The starting design was a 120-residue nanobody (VHH) set against a bacterial 2Fe-2S iron-sulfur cluster binding domain-containing protein, on a surface made mostly of loops. All structures and binding changes described here were computed, and none was measured.

Target sequence: MLPPGSLHLERFRAPDRPGLPPSDGGFEVELRRTGTTLRVPPDRTLLDVVREAVPGVPSSCEQGVCGTCETKVLAGTPDHHDVLLTDEEREEGTTMMICVGRSRSARPTLDL

Starting nanobody: QVQLVESGGGLVQAGGSLRLSCAASGFTLSNFVVNWFRRAPGKEREFVAAITSENDDTFYTDSVQGRFTISRDHAKNTVSLQMNSLRPEDTAVYYCAALRRPYGGTLVYWGQGTRVTVSA

Predicted structure:
């Protein structure tokens, strides 16, 4: 098993139970410099989850318009919900606004 | 040569209003997302409001929602922040920032700030 950050996450691999929907909005995030992997459930923002491991991560607007939460993406495919990046930047997927962005891939890696 | 200048700050009693202005010279503000930030004494700079370049969509931090209105005047090359129902906790230096992403990084021009003091 490769569980665990120090984070109390619903296990990504656990939900076989009929009452839980597939977790299409949930994903894992690897924090390369911190050296941990976190579960981002569908009902929590990527920013809030990351702050549990890296309390100093900057943010301000938390709405995808100020650029303060911009974070380099080292691997994976972001699901962008900001209003600041260009269409080309969103397609490249090398950066994202973690206050509103999520992931289309199961386990993106951030430069955090 | 390129400048972004805030004006309109001052001293006002709680419940009062002020209108801040952010004027660009040397560049066209219409192509930028414009943010207002503020910094209160002893605190980090925080987001207040933004207006987008494409549709003039507006965004606000929760504590100012319904009291502050950001707007853009393309002809005057300005962005304004109308601040109503001011509270002592709105006391801060207010900065505008113009943001654009020409080459995959954020280009940011900052103003020098304008001081707002709200007395009880």
């Amino acid at each position: 098993m490769l569980p665990p950050g120090s984070l109390h996450l619903e296990r990504f691999r656990a939900p076989d139970r009929p009452g839980l929907p597939p977790s299409d909005g949930g994903f894992e995030v690897e924090l390369r410099r911190t050296g941990t992997t976190l579960r981002v459930p569908p009902d929590r923002t990527l920013l809030d989850v990351v702050r549990e491991a890296v309390p100093g991560v900057p943010s301000s607007c938390e709405q995808g318009v100020c650029g303060t939460c911009e974070t380099k993406v080292l691997a994976g495919t972001p699901d962008h919900h900001d209003v600041l990046l260009t269409d080309e930047e969103r397609e490249e997927g090398t950066t994202m606004m973690i206050c509103v962005g999520r992931s289309r891939s199961a386990r993106p890696t951030l430069d955090l | 040569q390129v400048q972004l200048v805030e004006s309109g700050g001052g001293l006002v009693q709680a419940g009062g209003s002020l209108r801040l202005s952010c004027a660009a010279s040397g560049f066209t503000l219409s192509n930028f997302v414009v943010n207002w930030f503020r910094r209160a004494p002893g605190k980090e700079r925080e987001f207040v409001a933004a207006i987008t370049s494409e549709n003039d969509d507006t965004f606000y931090t929760d504590s100012v929602q319904g009291r502050f209105t950001i707007s853009r005047d393309h002809a005057k090359n300005t962005v304004s922040l109308q601040m109503n129902s001011l509270r002592p906790e709105d006391t801060a230096v207010y900065y505008c920032a113009a943001l654009r992403r020409p080459y995959g990084g954020t280009l940011v021009y900052w103003g020098q700030g304008t001081r707002v003091t709200v007395s009880a």

Residues are numbered sequentially along each chain, without an antibody scheme. The binder's framework residue F47 lay against target S60, C61 and V65, and backbone hydrogen bonds joined binder F47 and Y60 to target S60 and Q63, respectively. In CDR2, A50 touched target V65, and F59 covered target Q63, V65 and V83. Binder N35 hydrogen-bonded to the V65 backbone and, with binder F37, rested on target C66. Binder V33, L99 and R101 gathered around target L84, with R101 also forming salt bridges to target E70 and E89.

## Candidate 1

With V33->Y, G104->Y and T106->N on the binder, predicted affinity fell far below that of the starting design, which remained the incumbent. V33 had rested on target L84, while G104 and T106 in CDR3 only grazed target E89 and E70. The variant could not be placed reliably, and no single edit could be blamed.

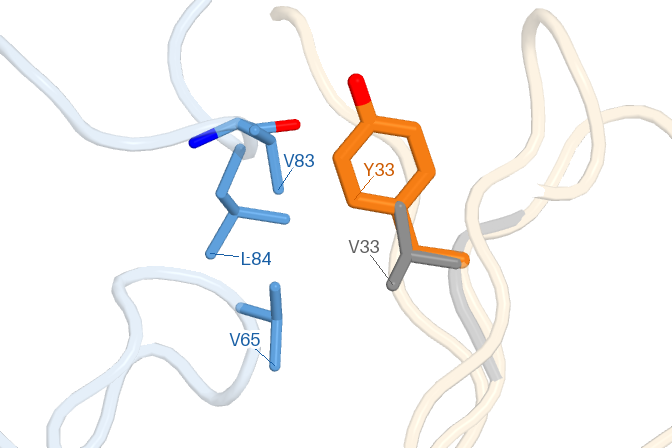
V33->Y overlaid on the earlier pose near target V65, V83 and L84, with the old side chain gray, the new one orange and target residues blue. The close-ups each come from a single predicted structure, whose polar contacts are dashed; some don't hold up in repeat predictions, and the text doesn't count them.

## Candidate 2

In the D57->R variant, the binder's predicted hold was essentially unchanged. The CDR2 aspartate had no stable contact. The pose shifted, but the arginine merely brushed target V83, and the edit was not kept.

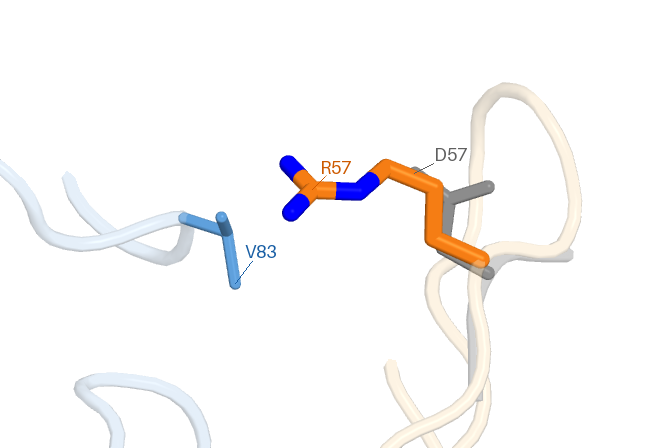
D57->R beside target V83.

## Candidate 3

The modelled interaction between the target and the L99->H variant suffered. Leucine had given target L84 a nonpolar partner in CDR3. The more polar histidine may have served poorly in these surroundings, although no dependable pose emerged to show how.

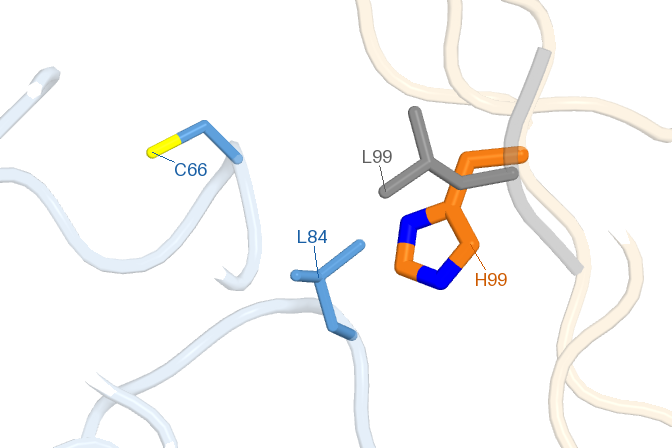
L99->H with target C66 and L84.

## Candidate 4

With V108->Y on the binder, predicted affinity roughly matched the incumbent's. The CDR3 valine had no lasting contact, whereas tyrosine hydrogen-bonded to the backbone of target C66 in a shifted pose. The new bond brought no evident net gain, and the edit was set aside.

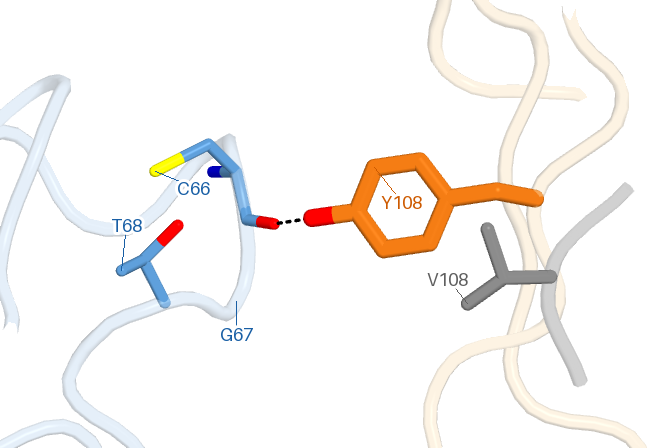
V108->Y with target C66, G67 and T68.

## Candidate 5

In the N35->R variant, the predicted hold was far weaker. The short CDR1 amide had bonded to the backbone of target V65 and lain against C66. A long, charged arginine probably could not fit so close to the target's main chain, and no reliable pose was found.

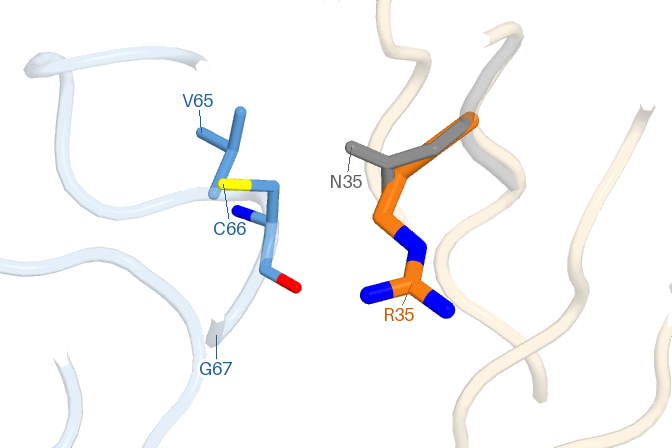
N35->R overlaid on the earlier pose near target V65, C66 and G67.

## Candidate 6

The computed interaction with the L99->W variant suffered badly. Leucine's contact with target L84 gave way to an uncertain placement, suggesting that the indole was too bulky for the space.

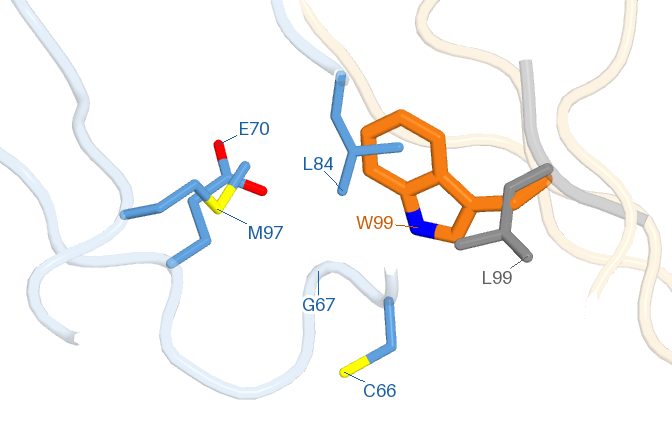
L99->W among target C66, G67, E70, L84 and M97.

## Candidate 7

With N35->I, F59->I and R101->K, predicted affinity dropped steeply, and no trustworthy pose remained. Isoleucine could reproduce neither N35's hydrogen bond to target V65 nor F59's flat face over Q63, V65 and V83. Lysine kept R101's charge but lacked the broad guanidinium that had bridged target E70 and E89. Any of these losses could have mattered.

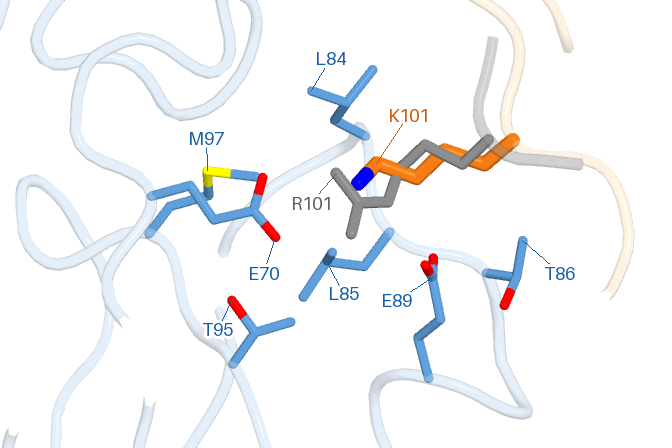
R101->K overlaid on the earlier pose, with target residues including E70, L84, L85 and E89.

## Candidate 8

In the variant combining V33->F, D57->R and T106->L, the predicted hold was stronger, and it became the incumbent. F33 covered target V83 and L84, where valine had reached only L84. L106 exchanged threonine's faint touch on target E70 for packing against L84, while R57 skimmed V83. Binder L99 lost its contact with L84 and now lay against target C66. Better burial of the two nonpolar target side chains plausibly explained the gain, though neither F33 nor L106 was tested alone.

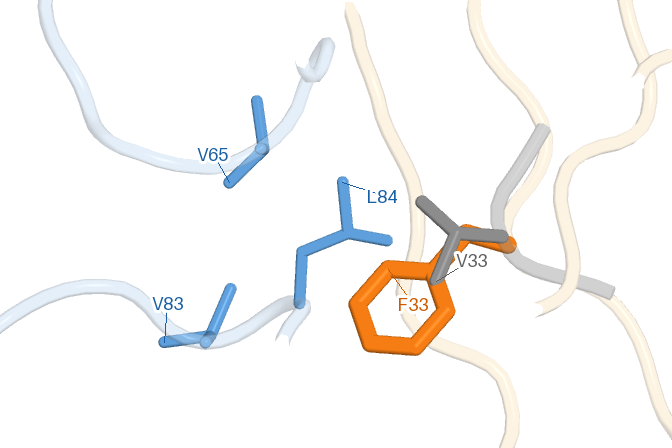
V33->F with target V65, V83 and L84.

## Candidate 9

The modelled interaction with the F32->Y, D56->G and L99->H variant suffered relative to the new incumbent, and its pose was uncertain. Of the replaced residues, only L99 had a stable contact, with target C66, which made its edit the likeliest cause.

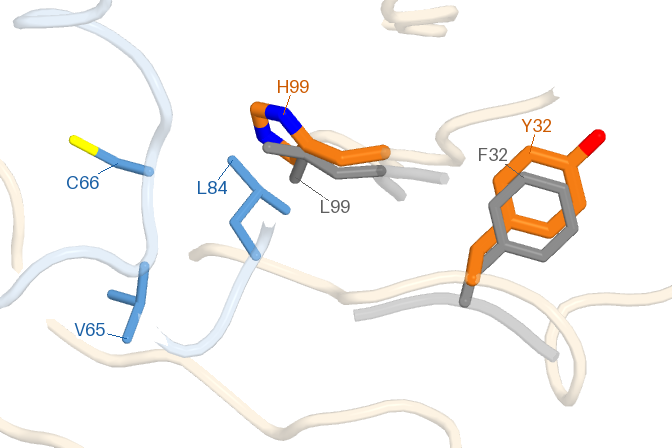
L99->H and F32->Y with target V65, C66 and L84.

## Candidate 10

With L99->H alone, predicted affinity decreased greatly. Leucine's packing on target C66 was replaced by no arrangement that could be trusted. Histidine was thus enough by itself to harm this incumbent.

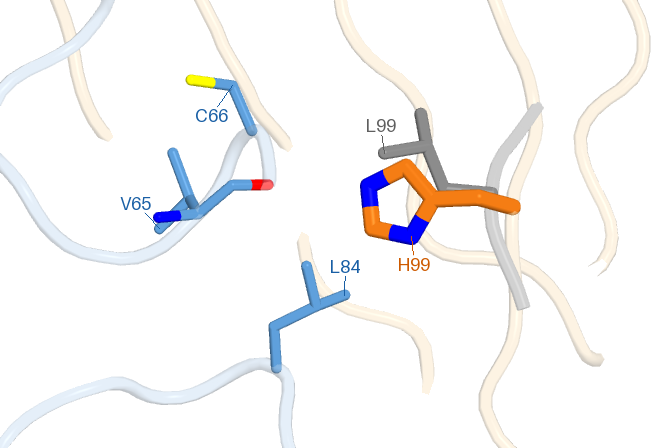
L99->H overlaid on the earlier pose near target V65, C66 and L84.

## Candidate 11

In the Y103->R variant, the predicted hold was about the same. Neither side chain at this CDR3 position engaged the target consistently, and the incumbent stood.

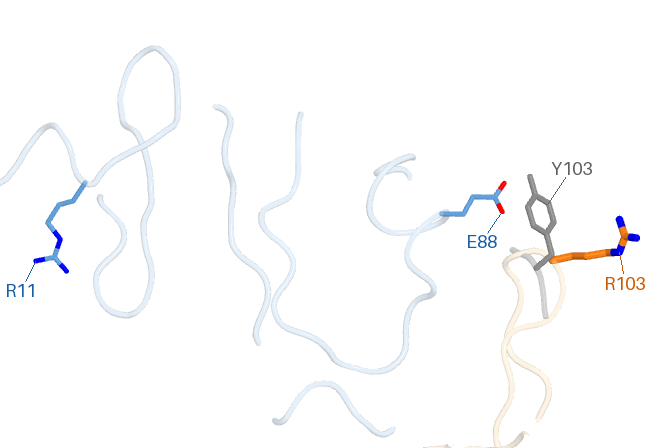
Y103->R with target R11 and E88.

## Candidate 12

The computed interaction with the L99->F variant suffered severely. Leucine had fitted against target C66, but phenylalanine yielded no credible pose. As with tryptophan, hydrophobicity was not enough, which suggested a limit on size or shape.

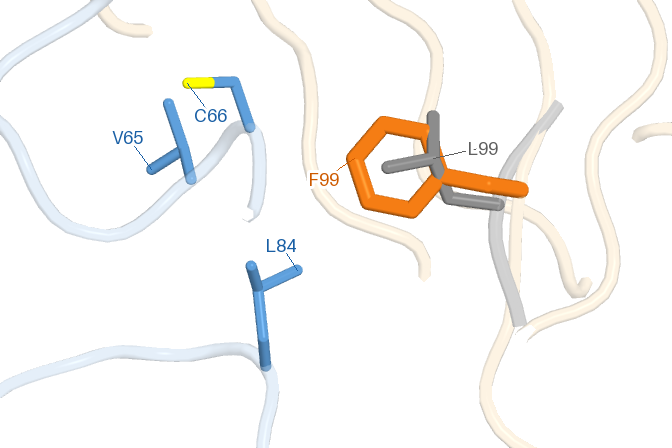
L99->F with target V65, C66 and L84.

## Candidate 13

With F32->Y, predicted affinity stayed near the incumbent's. This CDR1 ring found no regular partner on the target with or without the hydroxyl, and phenylalanine was retained.

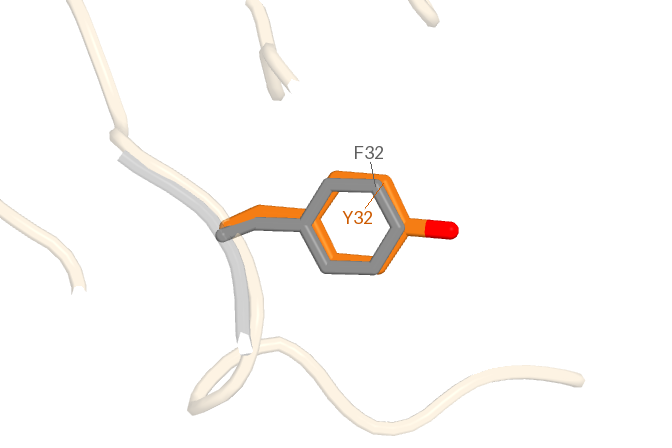
F32->Y, with no target residue close enough to draw.

## Candidate 14

In the L107->V variant, the expected hold scarcely changed. Although it adjoined binder L106, neither leucine nor valine here maintained a target contact, and the edit was dropped.

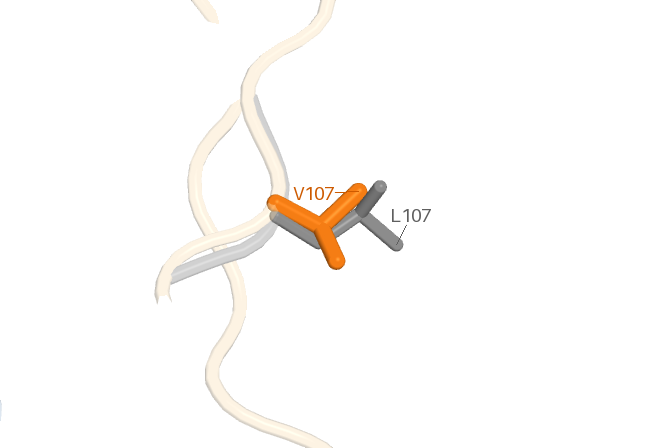
L107->V, with no target residue in drawing range.

## Candidate 15

The modelled interaction with the N55->D, T58->L and L99->H variant suffered. The two CDR2 positions lacked stable contacts before and after. H99 lay on target L84 in place of leucine's contact with C66, and binder R57 settled against target V83. The histidine made no hydrogen bond to the target, so it may have been buried without compensation.

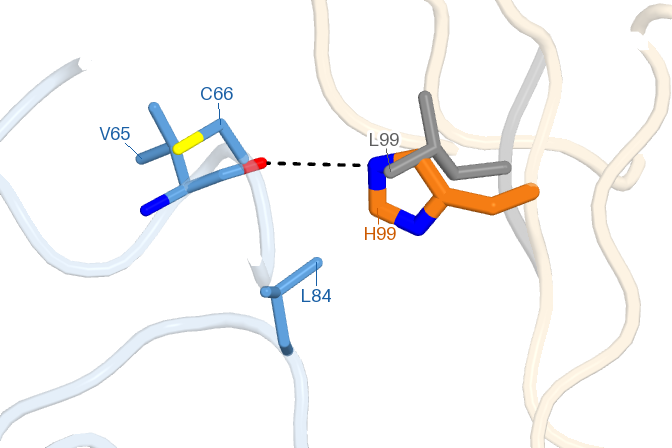
L99->H beside target V65, C66 and L84.

## Candidate 16

With F59->M, predicted affinity fell sharply. The phenyl ring had spanned target Q63, V65 and V83, whereas methionine left the pose unresolved. A flexible chain was probably a poor substitute for a broad, rigid surface.

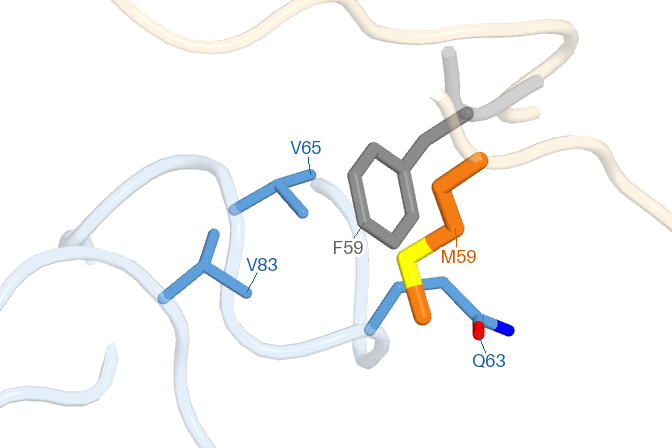
F59->M with target Q63, V65 and V83.

## Candidate 17

In the variant combining L99->H, G105->K and V108->Y, the predicted hold was stronger, and all three edits were carried forward. H99 kept leucine's contact with target C66, added L84 and hydrogen-bonded to the V65 backbone. Y108, replacing an unengaged valine, bonded to the C66 backbone. K105 had no stable partner, where glycine had grazed target E89. Binder L106 gained target G67, while binder N35 and R101 lost their packing on C66 and E89, respectively.

Every earlier candidate with H99 had lost ground, and Y108 alone had been neutral in the starting design. The accompanying edits may have positioned the histidine to satisfy its polar ring, but the gain could be assigned only to the combination.

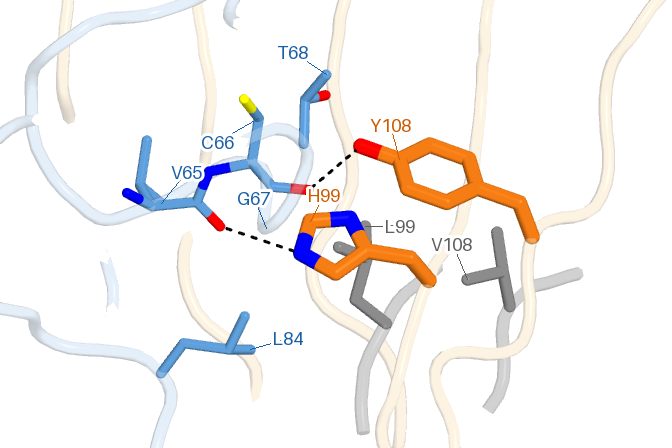
L99->H and V108->Y with target V65, C66, G67, T68 and L84.

## Candidate 18

The computed interaction with the Y103->R variant benefited, and it became the incumbent. The same edit had been neutral before the neighbouring CDR3 changes. Neither residue held a target contact, so the contacts did not explain the gain.

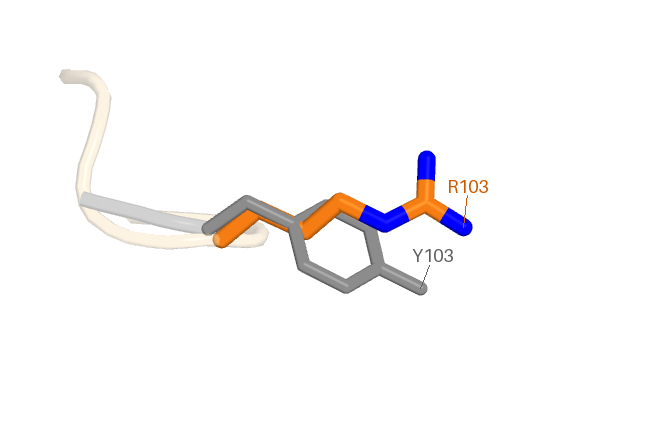
Y103->R, with no target residue near enough to show.

## Candidate 19

With T58->L and P102->V, predicted affinity increased, and both edits were kept. Neither position had a stable target contact before or after, but binder L106 picked up packing on target L84 again and binder R101 lost it on L85. Removing proline may have let CDR3 settle differently, although the two edits were not separated.

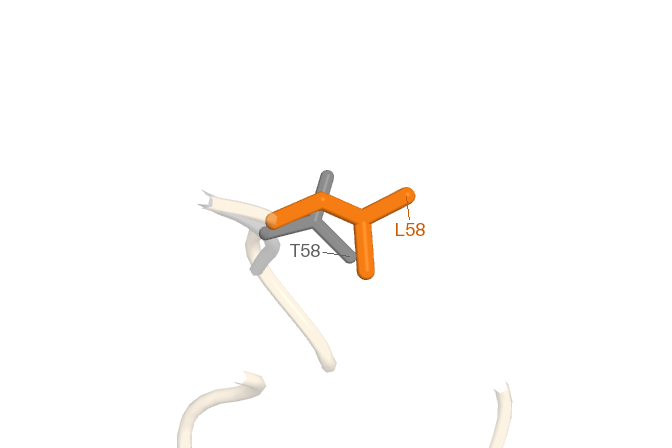
T58->L, with no target residue close enough to draw.

## What the target favors

Candidate 19 was the best design overall, with predicted binding far better than at the start. It carried V33->F, D57->R, T58->L, L99->H, P102->V, Y103->R, G105->K, T106->L and V108->Y, and its interface was modelled with confidence.

Final nanobody: QVQLVESGGGLVQAGGSLRLSCAASGFTLSNFFVNWFRRAPGKEREFVAAITSENDRLFYTDSVQGRFTISRDHAKNTVSLQMNSLRPEDTAVYYCAAHRRVRGKLLYYWGQGTRVTVSA

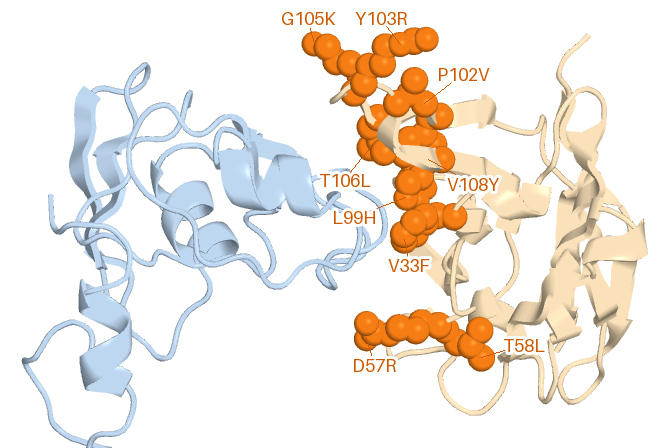
The final complex, with the target pale blue, the binder pale orange and side chains that differ from the start as orange spheres.

The predictions favored nonpolar cover over target V65, V83 and L84, supplied by phenylalanines at binder positions 33, 47 and 59, with A50 and L106 alongside. Around this patch they favored polar anchors: backbone hydrogen bonds from binder F47 and Y60 to target S60 and Q63, and an arginine at binder position 101 bridging target E70 and E89. The backbone of target V65 and C66 took hydrogen bonds with binder H99 and Y108, which helped only when introduced together with K105. Binder R103 and the pair L58 and V102 helped without stable contacts of their own.

The predictions argued against arginine at binder position 35, methionine at 59, and phenylalanine or tryptophan at 99. They also disfavored histidine at 99 without its accompanying CDR3 edits, and in that setting leucine was the best residue tried.